# Substitutions in a helical minibinder against a CS domain-containing protein

Target, a CS domain-containing protein (possibly just one domain of it): MAGNGGETEVYTWTQTLQQVTVVLKQAVAHKRDLKVTIRVNRLQVECGGRVLIDGELHRPIKPGDSLWYLEGSRLVIELEKANNMEWWSRVIVGDPEIDPTKCEPETSHLSDLDGETRQLVEKMMLQQRARLQAERSSSQQGGSCLKR

Starting binder, 94 residues: SKEKEKLFKKLGKVLFFFITEIKKAGDDKEKKQDDLDVFIDVAAVLLPEVSLEEIQEKMKGALEIKSEALMQKVMLKKLEEAVDLHFKRKEENQ

Structure prediction before any mutation:
């Protein structure tokens, strides 16, 4: 997953405005080797008794909406931002920073919307296209000499 | 304010879709404004306590912001303000 993040020697990370995704570089043999603690302002990751990540988060998150899991042997941590209106420059205070003014929105599609909202958006897009087409047809009538 | 957070997330997703369309428009300022206008129309339907004109005014100048990340941040901030206003007015009418 490309996008708006960076890396340290321990992890890579990406973000949307709503979420930070952290992926541990070290492969994890067994889930039971992991201790992952997600708190409002802190993230701690231990594997086999070794602390791999422990620090203050750049900004607050919602621990109850955050989770972690193994995807194969890769530890993935999804941190739900408390403020979903800012780009983060880092995950952990003290870690290398990116320039958040260079972050770009993820590509988004109509299928990302619930059905009722998608229908509303499609309706408004069609209404606008109809208005623009009516204006174009009016201006082209009579070889563009038509008065309005 | 679980309702407020839910509605803000819904409108935020709509905004992200239109920001994607605005990015695709490149240097076509008319197309960018057309896309923003559709978003404003959708937002006015979903925020009946906030007028279309109020939402237009909040979004004024956003397309002039050169950094796309900053433009998105500003638009989301203005959207949050509109959602807050909607729920404030809705509660005053109870």
């Amino acid at each position: 997953m490309a996008g708006n993040g960076g890396e340290t020697e321990v992890y890579t990370w990406t973000q949307t405005l709503q979420q930070v995704t952290v992926v541990l570089k070290q492969a994890v043999a067994h889930k039971r080797d992991l201790k992952v603690t997600i708190r409002v302002n802190r993230l701690q990751v231990e594997c086999g008794g070794r602390v791999l990540i422990d620090g203050e988060l750049h900004r607050p998150i919602k621990p109850g909406d955050s989770l972690w899991y193994l995807e194969g042997s890769r530890l993935v941590i999804e941190l739900e931002k408390a403020n979903n209106m800012e780009w983060w420059s880092r995950v952990i205070v003290g870690d290398p920073e990116i320039d958040p003014t260079k972050c770009e929105p993820e590509t988004s599609h109509l299928s990302d919307l619930d059905g009722e909202t998608r229908q509303l958006v499609e309706k408004m897009m069609l209404q606008q296209r109809a208005r623009l087409q009516a204006e174009r047809s009016s201006s082209q009538q009579g070889g563009s000499c038509l008065k309005r | 304010s679980k309702e407020k957070e839910k509605l803000f997330k819904k409108l935020g997703k709509v905004l992200f879709f239109f920001i994607t369309e605005i990015k695709k428009a490149g240097d076509d300022k008319e197309k960018k404004q057309d896309d923003l206008d559709v978003f404003i129309d959708v937002a006015a339907v979903l925020l009946p306590e906030v007028s279309l004109e109020e939402i237009q005014e909040k979004m004024k100048g956003a397309l002039e912001i050169k950094s796309e990340a900053l433009m998105q941040k500003v638009m989301l901030k203005k959207l949050e303000e509109a959602v807050d206003l909607h729920f404030k007015r809705k509660e005053e009418n109870q």

The starting binder covered two main regions of the target. Its helices 1 and 2 placed nonpolar side chains against a helical patch formed by target L120, V121, M124 and M125. Its helices 1 and 4 also met target loops around M85 and from C103 to H109, where packing mixed with backbone hydrogen bonds and a salt bridge to E104.

All structures and binding effects described here were computed, not measured. Each mutant was compared with the parent, meaning the best design up to that point.

## F17->M, K23->L, V38->I, L76->M

This mutant ranked far lower than the parent. No reliable pose emerged, so its contacts are unknown. Binder F17 had bridged target H109, L110, V121 and M125, while binder K23 had paired with target E104. Removing the ring and the charge may have mattered, but the changes at V38, on the helical patch, and L76, against target M85, could also have contributed.

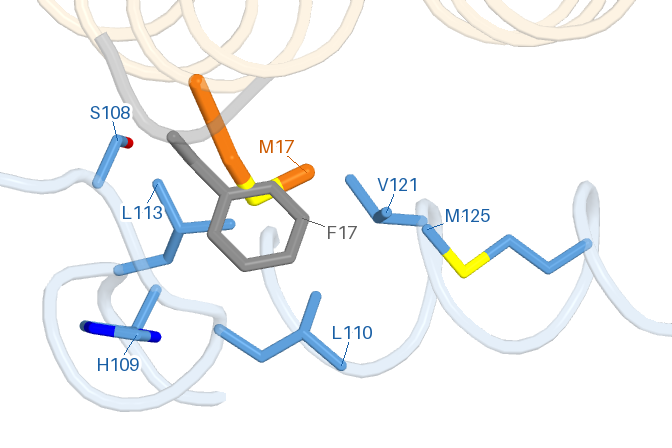
Binder F17->M with target H109, L110, V121 and M125; the old side chain is gray, the new one orange and target residues blue. Only one of the repeated predictions is pictured each time, with dashes for its possible hydrogen bonds; some don't hold up in repeat predictions, and the text doesn't count them.

## E5->P, K13->D, F16->Y, A69->G

These substitutions left the ranking about level, and the parent stayed. Binder P5 lost the salt bridge to target K62, Y16 kept target L17 but not Q18, and G69 gave up target C103. Binder position 13 remained peripheral despite its reversed charge. The lost contacts appeared dispensable in this background.

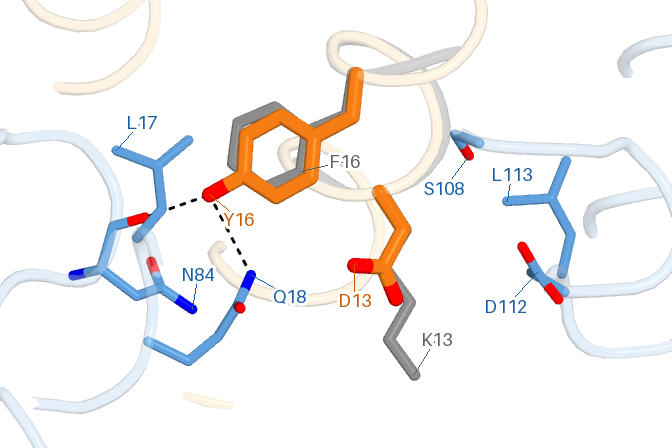
Binder F16->Y and K13->D with target L17, Q18, S108, D112 and L113.

## E5->Y, D37->F, V42->I, Q72->M

The modelled interface deteriorated with this set. Binder Y5 could not keep the salt bridge to target K62, and M72 held target P105 but lost L17. Binder I42 met the same residues as valine, while F37 reached target R148. Since the K62 pairing had just been lost without apparent cost, the cause more likely lay elsewhere.

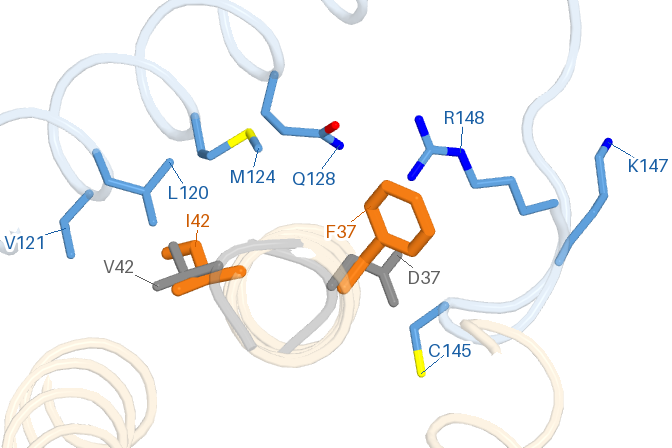
Binder V42->I and D37->F with target L120, V121, M124, Q128 and R148.

## K13->V, K23->R, L76->R, E80->D

The mutant ranked much lower, and its position on the target was too uncertain to read contacts. Binder K13 had been marginal, and R23 preserved the charge that had faced target E104. Binder L76 and E80 had both rested on target M85, so a charged arginine and a shorter acid may have suited that nonpolar side chain poorly.

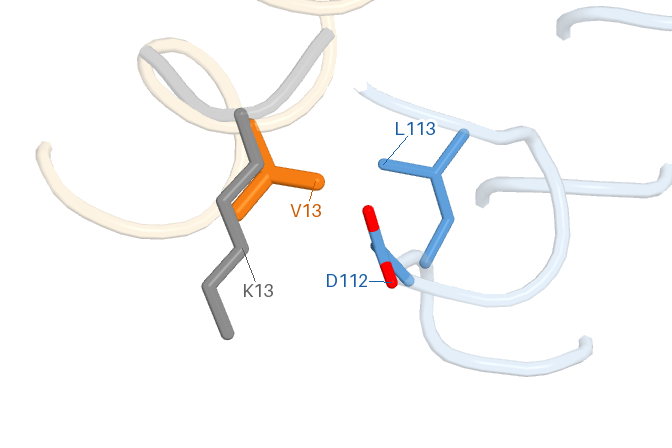
Binder K13->V with target D112 and L113, the mutant laid onto the parent's pose.

## A69->L, L76->M

This pair made little difference to the ranking and was not kept. Binder L69 leaned on target W87, where alanine had touched C103, and M76 lost steady contact with target M85. Binder T20 also lost its hydrogen bond to the target S108 backbone. The new leucine contact may have offset these losses.

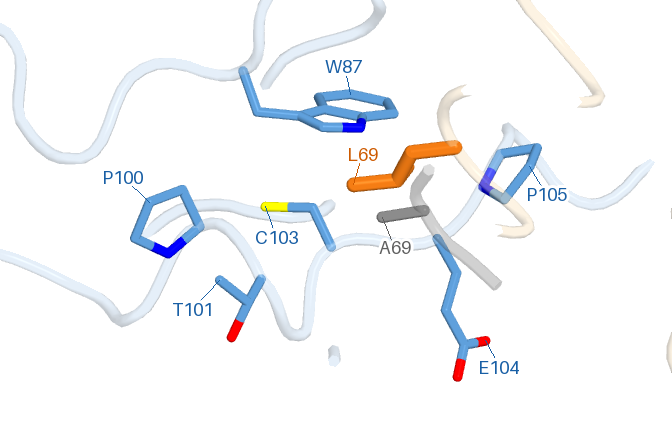
Binder A69->L with target W87, T101, C103 and P105.

## T20->H, V45->I, Q72->M, E80->V

Together these ranked lower than the parent. Binder T20 had hydrogen-bonded to the backbone of target E106 and S108; the bulkier histidine bonded to P105 and T107 instead. Binder I45 added target M124, M72 traded target L17 for W87, and V80 stayed on target M85. The altered loop bonding may have cost more than the added packing returned.

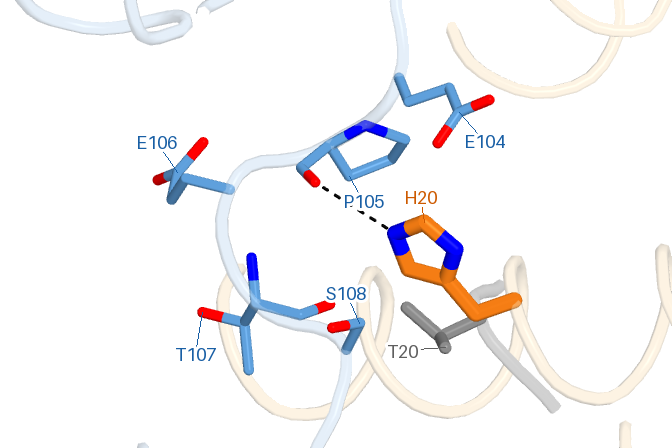
Binder T20->H with target P105, E106, T107 and S108.

## F8->I, V42->F

With these two substitutions the modelled interface deteriorated. Binder I8 no longer held target M85. Binder F42 added target T117 to valine's contacts, but neighbouring D41 came off target M124 and V45 moved from target L120 to M124. The ring may have crowded a surface that valine already fitted.

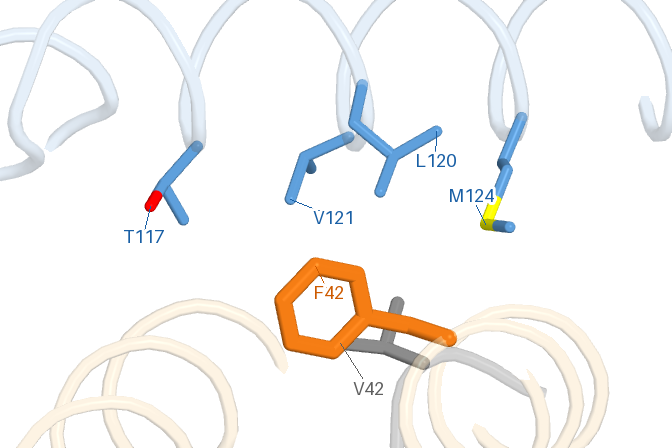
Binder V42->F with target T117, L120, V121 and M124.

## K23->D, E68->R, K73->E, K77->M

This mutant ranked far higher and became the parent. Binder D23 lost the salt bridge to target E104, but R68 took it over while still packing against target P105. Binder K73 had only grazed target M85; glutamate settled against target E86 and W87 and hydrogen-bonded to the W87 backbone. Binder Q72 also gained a hydrogen bond to W87, while M77 left M85.

Arginine suited the acidic E104, and a carboxylate can accept a backbone hydrogen bond that lysine cannot. These new links from helix 4 probably drove the gain, although no substitution was tested alone.

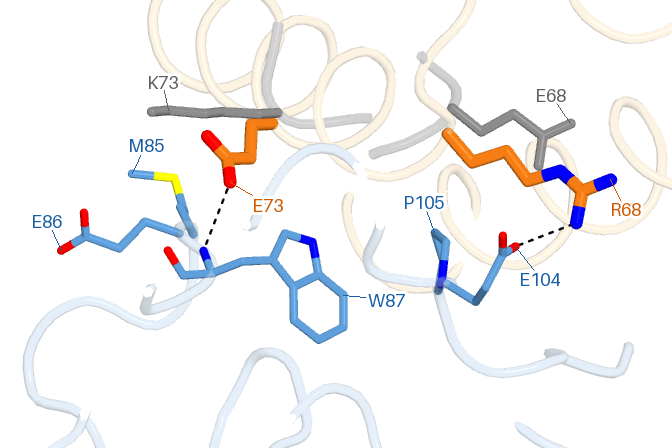
Binder K73->E and E68->R with target M85, E86, W87, E104 and P105.

## K10->L, A69->Y

The modelled interface deteriorated sharply with this pair. Binder L10 still touched target T117. Binder A69 had nestled among target W87, T101 and C103, whereas tyrosine met P100 and T101. Binder S67 and T20 lost hydrogen bonds to the backbone of target T101 and S108, respectively, suggesting that the large ring disturbed the fit along the loop.

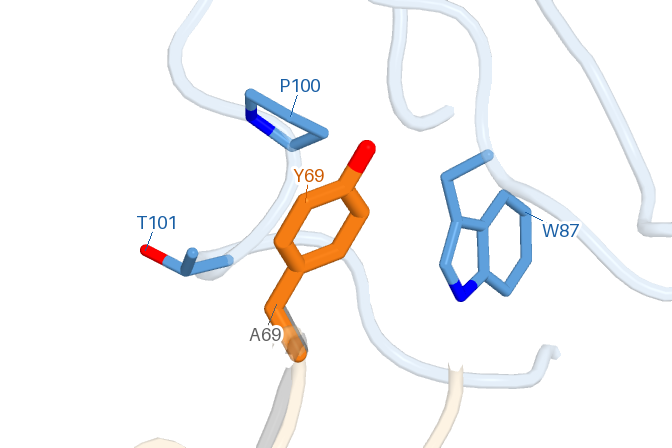
Binder A69->Y with target W87, P100 and T101, the old binder laid onto the new pose.

## F8->I, F17->Y, L76->V

These substitutions ranked far below the parent. Binder I8 and V76 both kept contact with target M85. Binder Y17, however, lost target V121 and M125 and lay against S108, H109 and L110. Its hydroxyl may have been unwelcome on the nonpolar helical patch.

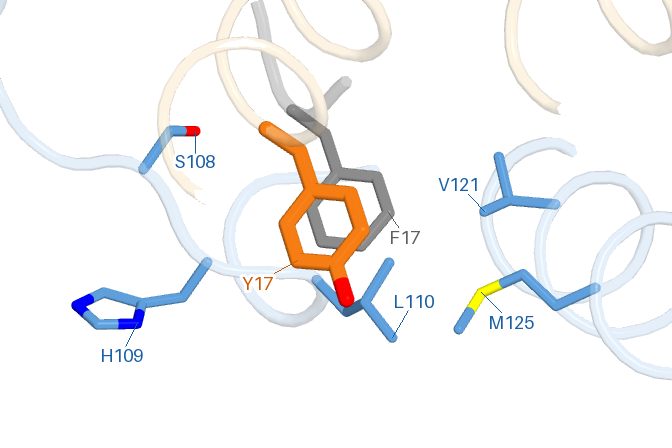
Binder F17->Y with target S108, H109, L110, V121 and M125.

## F8->V, F18->Y, R68->S, Q72->L

A steep drop in rank followed these changes. Binder S68 and L72 kept their packing but lost, respectively, the salt bridge to target E104 and the hydrogen bond to target W87. Binder Y18 lost target M125, and V8 scarcely reached target M85. With polar and nonpolar contacts eroded together, no single cause stood out.

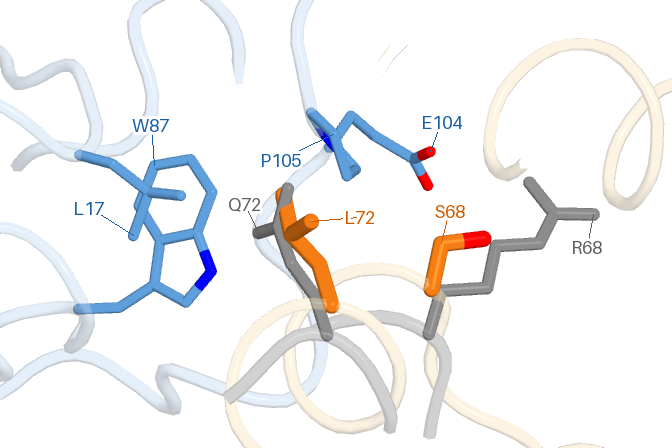
Binder Q72->L and R68->S with target L17, W87, E104 and P105.

## D41->E, Q72->E, E73->A

This combination ranked much lower. Binder E41 exchanged packing on target M124 for a salt bridge to R131. Binder E72 and A73 both lost their hydrogen bonds to target W87, and alanine also gave up packing on E86 and W87. Glutamate lacks glutamine's hydrogen-bond donor, which may explain why a similar shape did not preserve the bond.

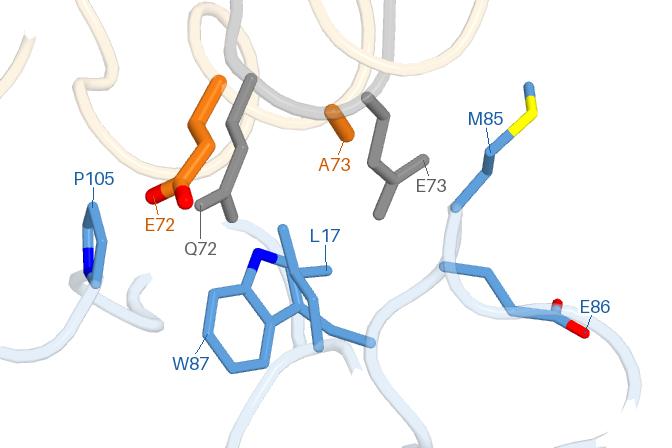
Binder Q72->E and E73->A with target L17, M85, E86, W87 and P105.

## F17->L, D37->E, A69->L

Here the modelled interface deteriorated greatly. Leucine at binder position 17 lost target V121 and M125, as tyrosine had, despite being nonpolar. Binder E37 gained a salt bridge to target R131, and L69 kept target W87 but traded T101 and C103 for P105. A69->L had appeared in a neutral mutant of the earlier parent, making the loss of phenylalanine's shape the likelier cause.

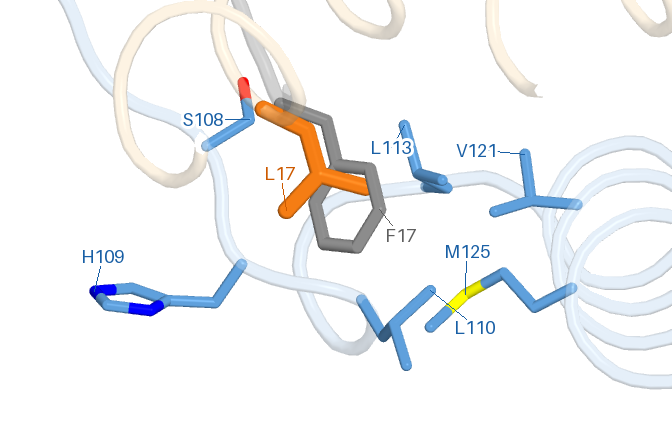
Binder F17->L with target S108, H109, L110, V121 and M125.

## D23->K, D34->N

The modelled interface improved, and this mutant became the parent. Binder D23 had made no steady contact; the restored lysine paired with target E104, which binder R68 also faced. Binder N34 traded a backbone hydrogen bond with target Q128 for packing on L132. Better charge matching at E104 plausibly helped, though the neutral amide may also have suited leucine better than an acid.

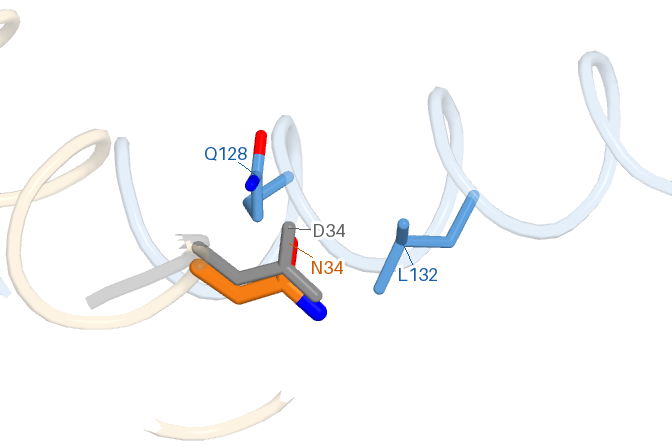
Binder D34->N with target Q128 and L132.

## D37->N, V38->A, L46->Q

This mutant ranked lower. In the parent, binder D37 had formed a salt bridge and a backbone hydrogen bond with target R148; asparagine rested on Q128 instead. Binder A38 still touched target M124, M125 and Q128, and Q46 still touched target L120. A smaller side chain and a more polar one probably covered that largely nonpolar surface less well.

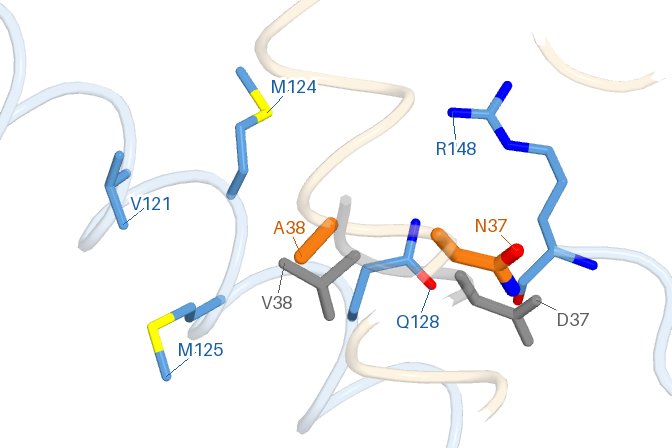
Binder V38->A and D37->N with target M124, M125, Q128 and R148.

## D37->F, D41->W, V45->A, L76->Q

The ranking fell far below the parent's with this set. Binder F37 and W41 removed salt bridges to target R148 and, for position 41, R131. Binder A45 stayed on target L120, but Q76 left target M85. The pose shifted and binder K23 lost target E104, so the disturbance spread beyond the substituted sites.

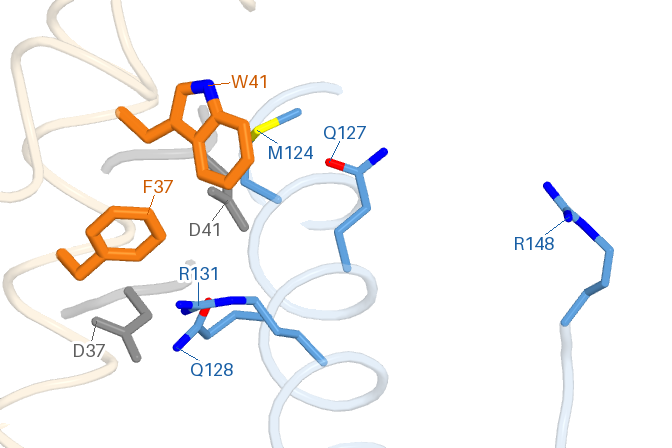
Binder D41->W and D37->F with target M124, Q128, R131 and R148.

## Q72->M, E73->N

This pair ranked far lower. Binder M72 preserved packing on target L17 and P105 but lost the hydrogen bond to W87. Binder N73 touched target M85 in place of E86 and W87, losing its backbone hydrogen bond too. With only these neighbours changed, this was the clearest evidence that the pair mattered, probably through its grip on W87.

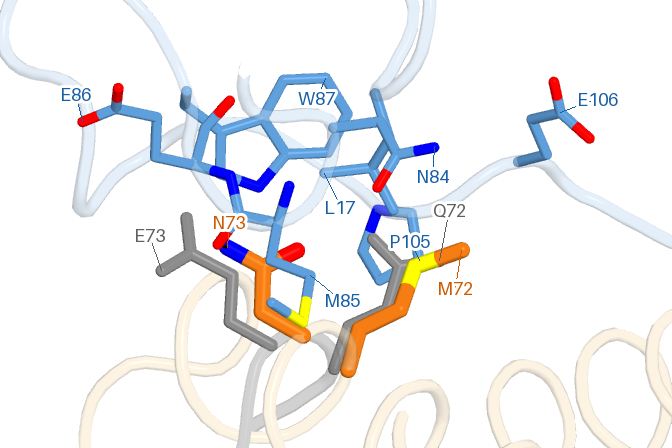
Binder Q72->M and E73->N with target L17, M85, E86, W87 and P105.

## F16->A, I19->L, K24->E

This mutant ranked higher and was carried forward. Binder A16 gave up packing on target L17 and only brushed S108. Binder positions 19 and 24 made no steady target contact before or after, and V14 lost target L113. The contacts did not explain the improvement.

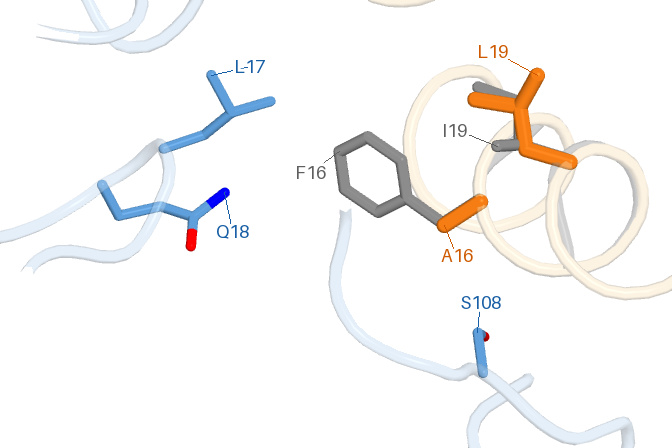
Binder F16->A and I19->L with target L17, Q18 and S108.

## The final design

That last mutant was the best overall, ranking far higher than the start with a confidently predicted interface. It carried F16->A, I19->L, K24->E, D34->N, E68->R, K73->E and K77->M, with position 23 back at lysine.

Final binder: SKEKEKLFKKLGKVLAFFLTEIKEAGDDKEKKQNDLDVFIDVAAVLLPEVSLEEIQEKMKGALEIKSRALMQEVMLMKLEEAVDLHFKRKEENQ

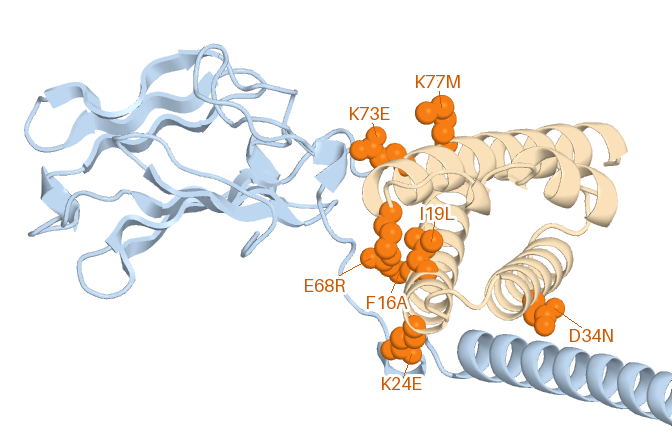
The final complex, with the target pale blue, the binder pale orange and side chains that differ from the start as orange spheres.

## What the target wants from a binder

The predictions favored nonpolar cover over target L120, V121, M124 and M125, supplied by binder V14, F17, F18, V38, V42, V45 and L46. Phenylalanine at 17 tied this patch to target H109 and L110, which neither tyrosine nor leucine achieved. Binder F8 and L76 gave target M85 similarly nonpolar partners.

Along the target loops, the predictions favored specific polar groups: positive binder K23 and R68 facing target E104, and binder Q72 and E73 hydrogen-bonding to target W87. The small hydroxyl side chains of binder T20 and S67 reached the backbone of target S108 and T101. Alanine fitted at binder position 69, and position 16 did not need a ring.

The changes to avoid, by these predictions, were replacing binder F17, breaking the bonds to target W87, introducing rings at binder positions 20, 42 or 69, and thinning the nonpolar cover from helix 2. New salt bridges to target R131 did not rescue the mutants that formed them. Every mutant combined substitutions, so these preferences for individual positions remain inferences.